Design review of a minibinder against a bacterial PD(D/E)XK endonuclease domain-containing protein

The surface covered by the binder was a patchwork of helices, strands and loops on the target, a bacterial PD(D/E)XK endonuclease domain-containing protein. It offered aromatic and aliphatic side chains to pack against, along with backbone groups available for hydrogen bonding. All structures and binding outcomes described here were computed, not measured.

Target sequence: MAKQKTQKQNIGNAGEYYIASRLSALNFVATITLGRAEKYDILTLSPKGKLSKISIKTKEVENTNGFILSIKDETGQSDDFYYIFVKLNEFEREPDFWVIPSNIVCPLLREGHDKWRNTLGKNNKKHGVSNVRYLPIRLKGSDKLYYPQNWETKMEKYYKNLEQLL

Starting binder, 70 residues: MKYKVKVYIEDGLLVLKHVEAKDMNIFDKHEVAQEVLKKTAKELGLGDVDVEPDKNNENIFRAKPKKKGN

Predicted starting complex, target first:
């Protein structure tokens, strides 16, 4: 049979279920929120008693260098709020994921966008308004101008790092 | 900065796909998509639109009608 394209809402659900299963296997209590809290998808309690709120951002395909987010992700950071970014890899191999504190994510998105916006565009024209935000996995091309030079090294520290939630 | 785009209709919406986007980041791609799709929507009498990226493909953008009121 021809391979069916996964619907967009099912991609998000797959990411949430994958992370919840990984957490459960590590003896976390992991619950997926009903009725959608504004910013988080999973509430988790670690075996050590730490409570964490988690927003899951999931993509299906490998052919991008980062995650597309929105202006809404610039705000709402707190010590108990984390993002987990998931690449599913179509489950043809184990998904990749990164666990990043919201206190890191929110300013990264703000600063990346602001640096782009404050740089003159083609023909020395100012950039317009954009509600797009972006978290790179790899720095390519002009991303090197707008994100910290050590960002790729920092991403390595977040890779599969569920220990932050303990 | 050199680019090539394709504009078409999918599911009742104007869509832009970057076919060639050398040296363009996502913000640049969104800026071009906004310029092209908003102009196209106005010329076709479709009113004001919001231009949103596809969640899984940074080269695809869709023009969605703005909601009236606040």
């Amino acid at each position: 049979m021809a391979k069916q394209k996964t619907q967009k809402q099912n991609i998000g659900n797959a990411g949430e279920y994958y992370i919840a299963s990984r957490l459960s296997a590590l003896n976390f209590v992991a619950t997926i929120t009903l009725g959608r809290a504004e910013k988080y998808d999973i509430l988790t309690l670690s075996p050590k008693g730490k409570l964490s709120k988690i927003s899951i951002k999931t993509k299906e395909v490998e052919n991008t260098n980062g995650f597309i987010l929105s202006i809404k992700d610039e705000t709402g950071q707190s010590d108990d709020f984390y993002y987990i970014f998931v690449k599913l890899n179509e489950f043809e191999r184990e998904p990749d994921f990164w666990v990043i504190p919201s206190n890191i994510v929110c300013p990264l998105l703000r600063e990346g966008h602001d640096k782009w916006r404050n740089t003159l565009g083609k023909n020395n024209k100012k950039h317009g308004v954009s509600n797009v935000r972006y978290l790179p996995i790899r720095l390519k091309g002009s991303d090197k101008l707008y994100y910290p030079q050590n960002w790729e090294t920092k991403m390595e520290k977040y890779y599969k790092n569920l220990e932050q939630l303990l | 900065m050199k680019y090539k785009v394709k504009v078409y209709i999918e599911d009742g919406l104007l869509v832009l796909k970057h076919v060639e986007a050398k040296d363009m980041n996502i913000f640049d791609k969104h800026e071009v998509a906004q310029e092209v799709l908003k102009k196209t929507a106005k010329e076709l009498g479709l009113g004001d639109v919001d231009v949103e990226p596809d969640k899984n493909n940074e080269n695809i953008f869709r023009a969605k009608p703005k909601k009236k009121g606040n």

In the starting model, the binder's first helix lay across the target. Its Ile26 rested on target Val132 and Tyr134, and its Phe27 sat among target Gly112, His113, Trp116, Val132 and Arg133. Binder Asn25, Asp28, His30, Glu31 and Gln34 supplied hydrogen bonds nearby. Further along the binder, Pro53 met target Ile68 and Val132, while the following loop reached target Lys8 and Glu60.

Round 1. The predicted verdict on Asn56Pro was essentially unchanged binding. In this binder loop, asparagine had formed a hydrogen bond to the backbone of target Glu60. Proline, which has no hydrogen bond donor, only grazed target Glu62 and Thr64, while binder Lys55 came to rest on target Ile68. Either the lost bond mattered little or the new packing offset it. The starting design was kept.

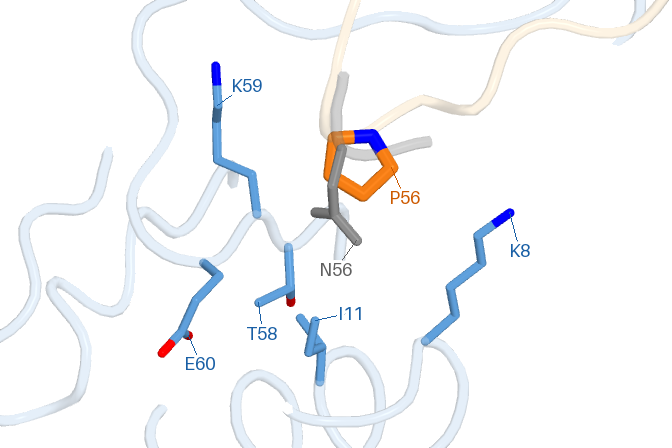
Binder swap Asn56Pro, with the old side chain in gray, the new one in orange, and target Lys8, Ile11, Thr58, Lys59 and Glu60 in blue. In every panel, a dashed line is a polar contact in that particular model; the text goes by what most predictions agree on, which may be fewer bonds.

Round 2. The variant carrying Asp28Leu and Gln34Met was assessed next, and its predicted binding was weaker than that of the starting design. Both swaps put nonpolar side chains on the binder's first helix. The hydrogen bonds from Asp28 to target Trp116 and from Gln34 to the backbone of target Val129 gave way to glancing contact. Losing them probably explained the decline, although the effects of the two swaps could not be separated. Both were dropped.

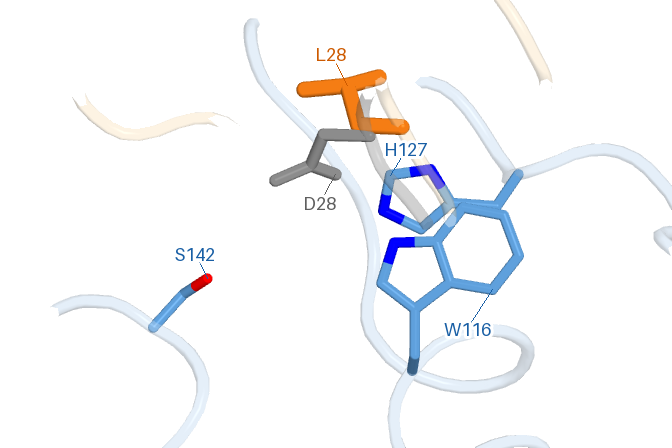
Binder swap Asp28Leu, shown with target Trp116, His127 and Ser142.

Round 3. Incorporating Asn56Gln was predicted to boost affinity. Glutamine kept the loop's hydrogen bond to the backbone of target Glu60, added one to the backbone of target Thr58, and leaned against target Ile11. Its extra methylene apparently carried the same amide chemistry further across the target. This variant became the best design so far.

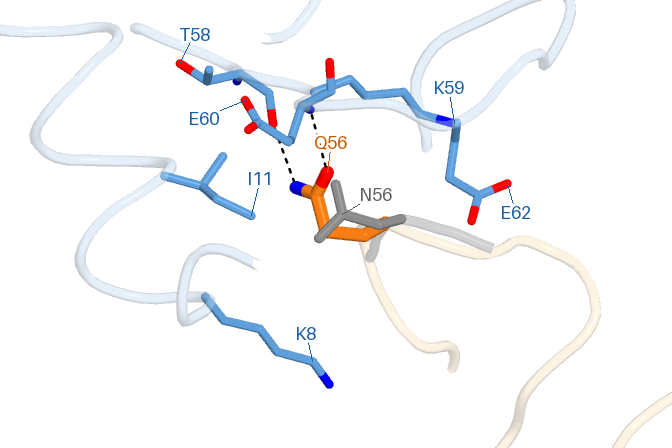
Binder swap Asn56Gln, shown with target residues including Ile11, Thr58, Lys59 and Glu60.

Round 4. When Glu31Gln and Glu58Gln were introduced, the computed verdict for binding was impairment. On the binder helix, Gln31 still lay against target Trp116 and His127 and bonded to the backbone of Gly128, but it lacked glutamate's hydrogen bond to His127. In the binder loop, residue 58 traded its packing on target Thr64 for faint contact with Ile68 and Tyr134. Either loss could have been responsible, and neither swap was retained.

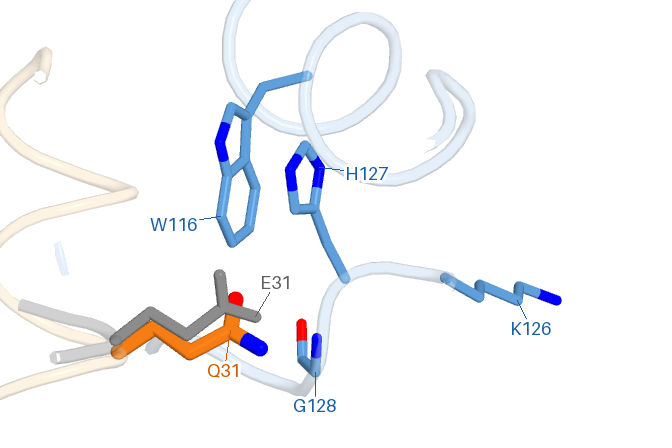
Binder swap Glu31Gln, shown with target Trp116, Lys126, His127 and Gly128.

Round 5. The Lys68Glu swap was expected to leave the binder about as able to bind as the best design so far. This position, in a loop near the binder's C terminus, made no lasting contact with the target as either lysine or glutamate. The charge reversal presumably had little to act on, and it was not carried forward.

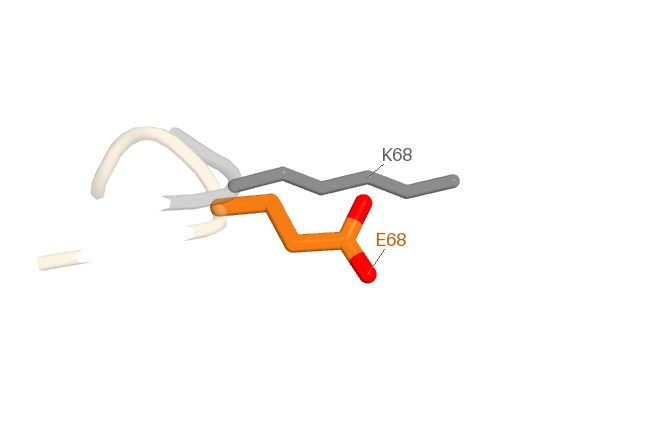
Binder swap Lys68Glu, with no target residue near enough to be drawn.

Round 6. For Asn57Glu, the modelled verdict was little change in binding. The original asparagine in this binder loop had no stable target partner, and glutamate merely brushed target Lys5. Neighboring binder Glu58 gained a salt bridge to target Lys59 and packing against target Ile68. These brought no evident benefit, perhaps because surface ion pairs compete with water. The swap was set aside.

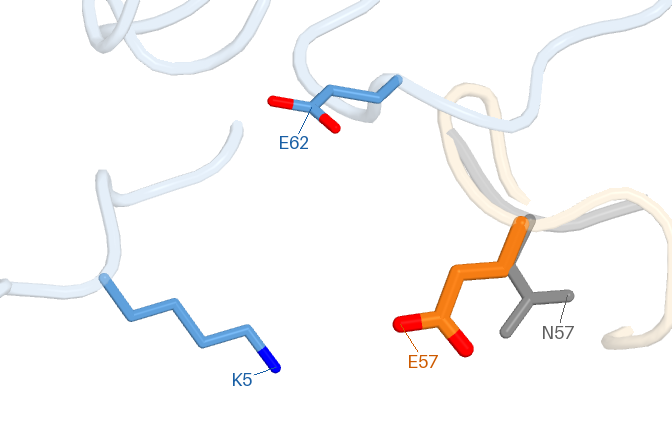
Binder swap Asn57Glu, shown with target Lys5 and Glu62.

Round 7. The Glu31Ala variant had weaker predicted binding than the best design so far. From the binder helix, glutamate had stretched along target Trp116 and His127, hydrogen bonding to His127 and the backbone of Gly128. Alanine maintained none of these interactions, most likely because a methyl group offered neither the reach nor the polar atoms. Glu31 stayed.

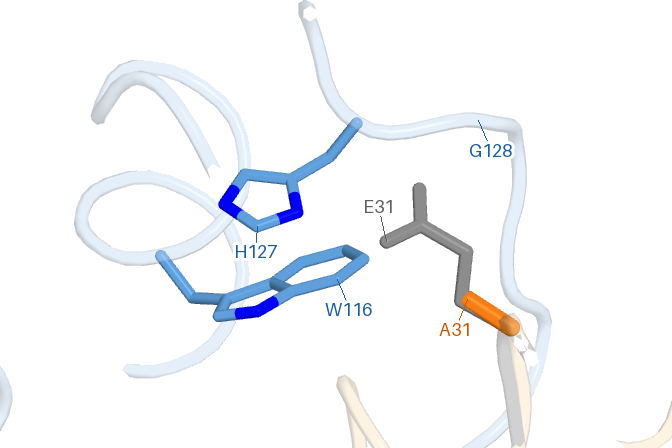
Binder swap Glu31Ala, shown with target Trp116, His127 and Gly128.

Round 8. Incorporating Pro53Phe raised the computed affinity. Proline, on the binder's third strand, had touched target Ile68 and Val132. Phenylalanine kept those partners and spread onto target Leu69, Ser70 and Asn131. Elsewhere, binder Ile26 picked up target Ile68, and binder Lys55 came close to the similarly charged target Lys57. The ring's broader coverage seemed to outweigh any repulsion, and Phe53 joined Gln56 in the best design so far.

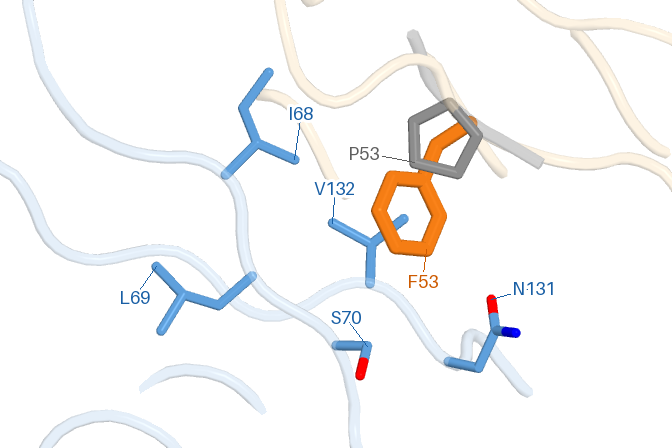
Binder swap Pro53Phe, shown with target Ile68, Leu69, Ser70, Asn131 and Val132.

Round 9. With Glu10Ile introduced, the predicted verdict was no appreciable change in binding. Neither side chain at this position on the binder's first strand engaged the target consistently, so the added hydrophobic surface apparently found nothing there to cover. The swap was not kept.

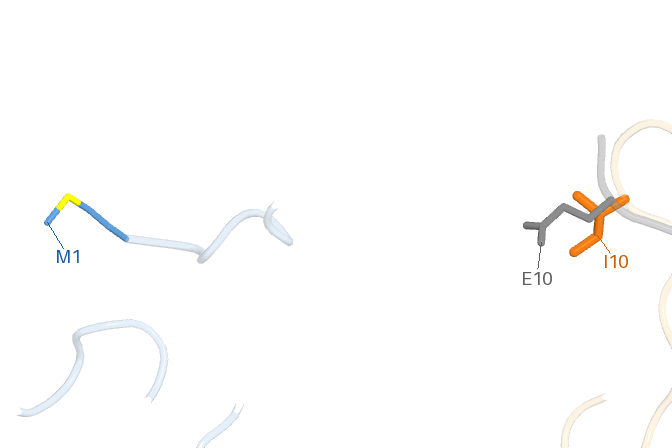
Binder swap Glu10Ile, shown with target Met1.

Round 10. Together, Thr40Arg and Asn59Arg were predicted to leave the binder roughly as able to bind as the best design so far. Position 40 lay on the binder's first helix and position 59 in a loop. Neither held on to the target before or after the swaps, which was consistent with the flat result. The pair was not adopted.

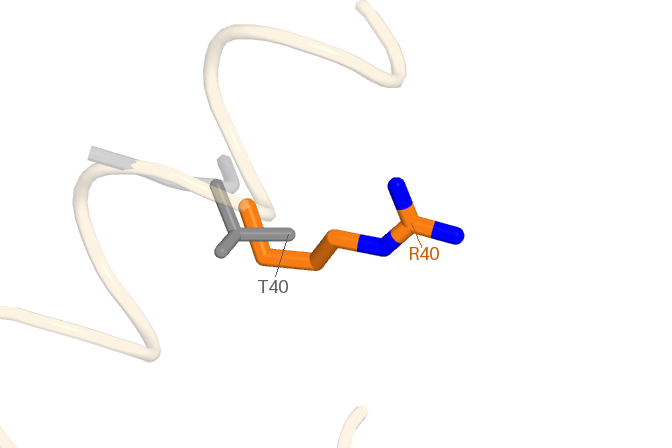
Binder swap Thr40Arg, with no target residue close enough to appear.

Round 11. The computed verdict on His18Tyr combined with Thr40Arg was improved binding. Neither position 18, on the binder's second strand, nor position 40 made sustained target contact with its old or new side chain, and binder Ile26 lost its packing on target Ile68. The contacts did not explain the gain. Thr40Arg had also been part of the neutral pair in round 10, but neither swap had been tried alone, so neither could take the credit. Both entered the best design so far.

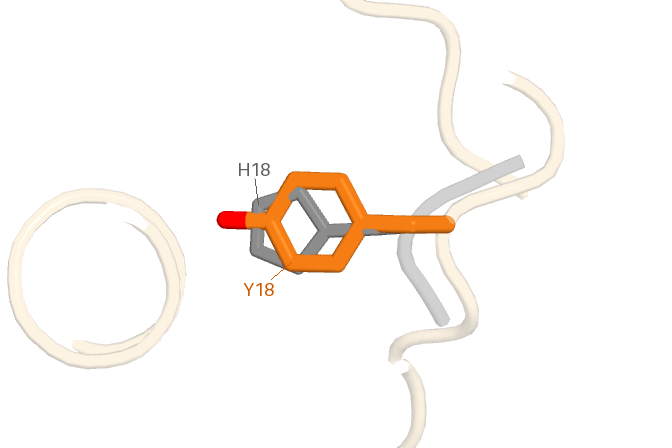
Binder swap His18Tyr, with no target residue within drawing distance.

Round 12. When the Asn25Lys variant was assessed, its modelled binding fell below that of the best design so far. In the loop leading into the binder helix, asparagine's hydrogen bond to target Ser142 was replaced by a salt bridge from lysine to target Asp143. Binder Phe27 also lost contact with target Gly112. The short, neutral amide may have suited this spot better and helped the nearby ring stay seated. Asn25 was retained.

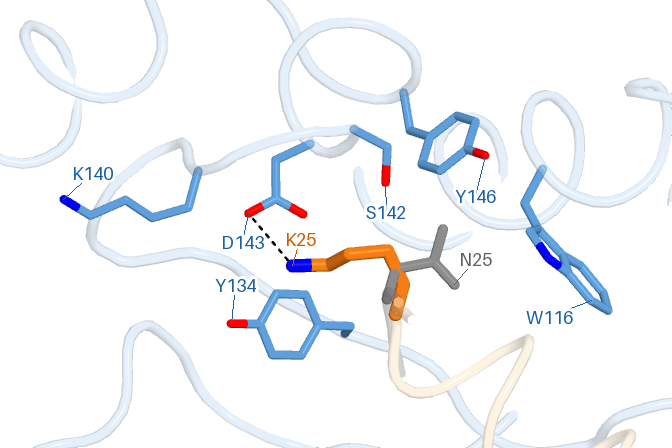
Binder swap Asn25Lys, shown with target residues including Ser142, Asp143 and Tyr146.

Round 13. Incorporating Phe27Leu was predicted to reduce affinity sharply. Leucine on the binder helix still met target Trp116 and Val132, but gave up the ring's contacts with Gly112 and His113. Binder His30 also parted from target Ser130, binder Asn25 shifted from target Ser142 to Asp143 and Tyr146, and binder Tyr3 gained a hydrogen bond to target Lys122. Such widespread rearrangement suggested that the aromatic ring both filled its own site and positioned the helix. The swap was rejected.

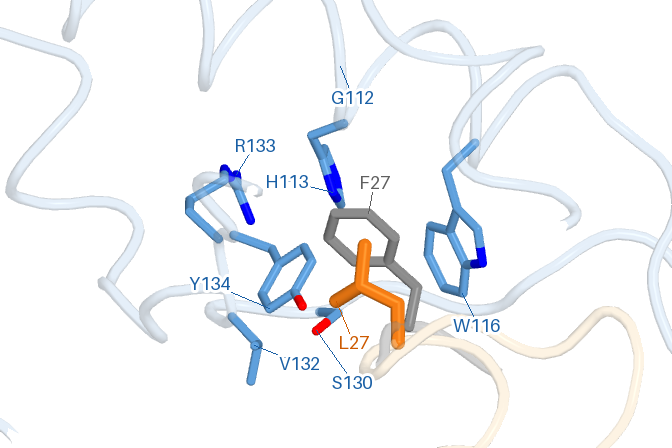
Binder swap Phe27Leu, shown with target residues including Gly112, His113, Trp116 and Val132.

Round 14. Once Phe53Ser was introduced, the predicted verdict for binding was impairment. Serine on the binder strand only skimmed target Ile68 and Val132 and no longer reached Leu69, Ser70 or Asn131. Binder Lys55 moved away from target Lys57 and onto target Ile68, but this did not make up the loss. The result supported the inference that broad packing mattered here, and Phe53 stayed.

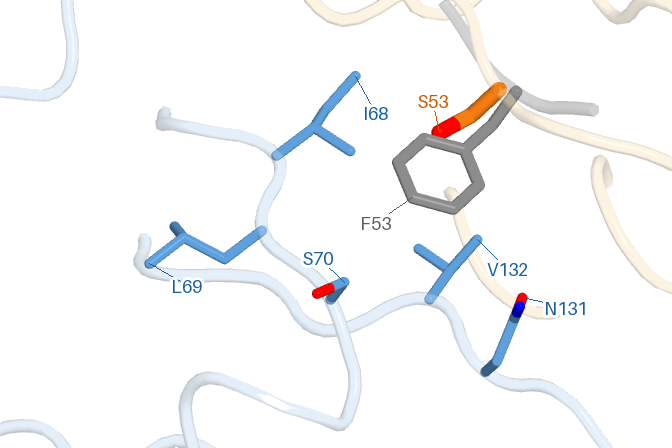
Binder swap Phe53Ser, shown with target Ile68, Leu69, Ser70, Asn131 and Val132.

Round 15. The Glu31Lys swap was expected to leave the binder less able to bind the target. At this helix position, lysine preserved the packing on target Trp116 and a hydrogen bond to His127, but lost the packing on His127 and the bond to the Gly128 backbone. A long side chain was apparently insufficient, perhaps because an ammonium group cannot accept hydrogen bonds as a carboxylate does. The swap was discarded.

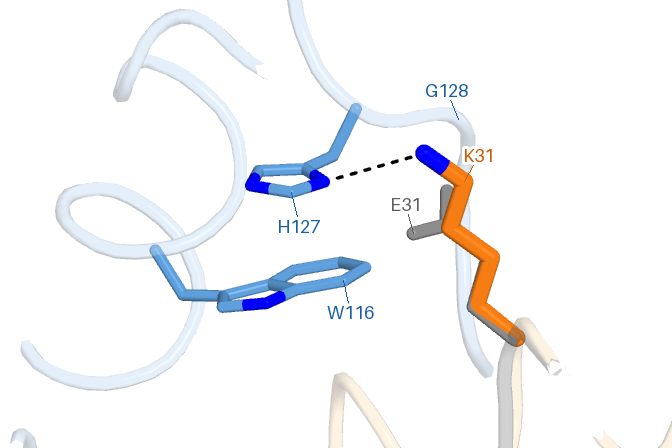
Binder swap Glu31Lys, shown with target Trp116, His127 and Gly128.

Round 16. The modelled verdict on Glu31Tyr was reduced binding. Tyrosine lay against target Trp116, His127 and Gly128 without reproducing glutamate's hydrogen bonds. Of the side chains tried at this binder position, only glutamate bonded to both His127 and the Gly128 backbone, a plausible reason for its advantage. Glu31 was again kept.

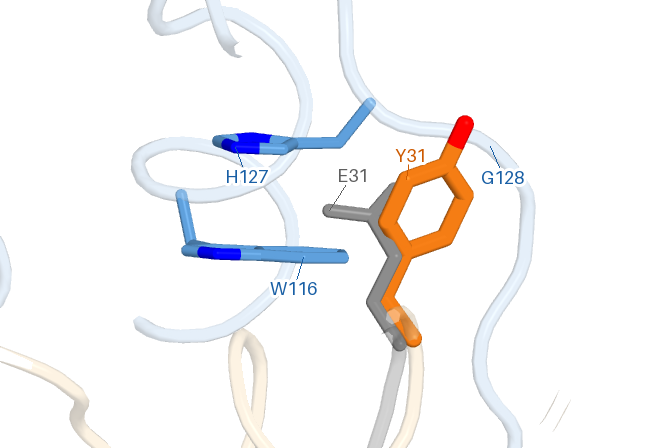
Binder swap Glu31Tyr, shown with target Trp116, His127 and Gly128.

Round 17. The Asp28Arg variant was predicted to bind more weakly than the best design so far. Arginine on the binder helix made only marginal contact with target Trp116, where aspartate had formed a hydrogen bond. New packing of binder Ile26 on target Ile68 and binder Phe27 on target Arg133 did not compensate. In line with round 2, this suggested that a short acceptor suited the tryptophan's ring NH. Asp28 remained.

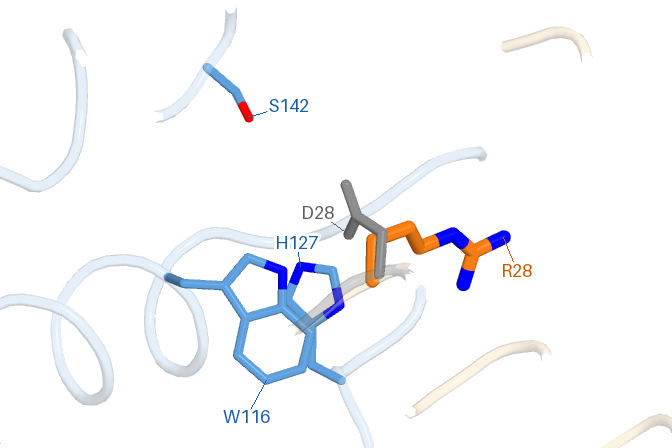
Binder swap Asp28Arg, shown with target Trp116, His127 and Ser142.

The best design overall came from round 11 and carried His18Tyr, Thr40Arg, Pro53Phe and Asn56Gln. Its predicted binding was far better than that of the starting design, and its interface was modelled with confidence.

Final binder: MKYKVKVYIEDGLLVLKYVEAKDMNIFDKHEVAQEVLKKRAKELGLGDVDVEFDKQNENIFRAKPKKKGN

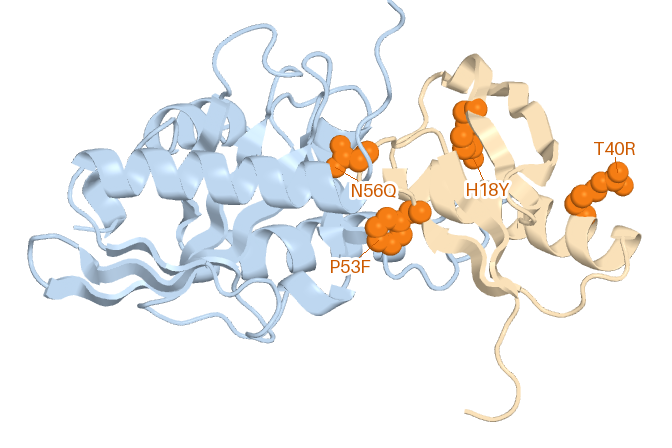
The whole final complex, with the target in pale blue, the binder in pale orange, and side chains that differ from the start as orange spheres.

The predictions favored a binder with two aromatic anchors: Phe27 against target Gly112, His113, Trp116 and Val132, and Phe53 across target Ile68, Leu69, Ser70, Asn131 and Val132. Around these, they favored polar side chains of suitable length: binder Glu31 for target His127 and the Gly128 backbone, Asp28 for target Trp116, Asn25 for target Ser142, and Gln56 for the backbone of target Thr58 and Glu60. Binder Tyr18 and Arg40 were favored as a pair, for reasons that remained unclear. The predictions argued against shrinking either anchor, especially Phe27, and against trading the hydrogen bonds of binder positions 25, 28 and 31 for hydrophobic bulk or positive charge.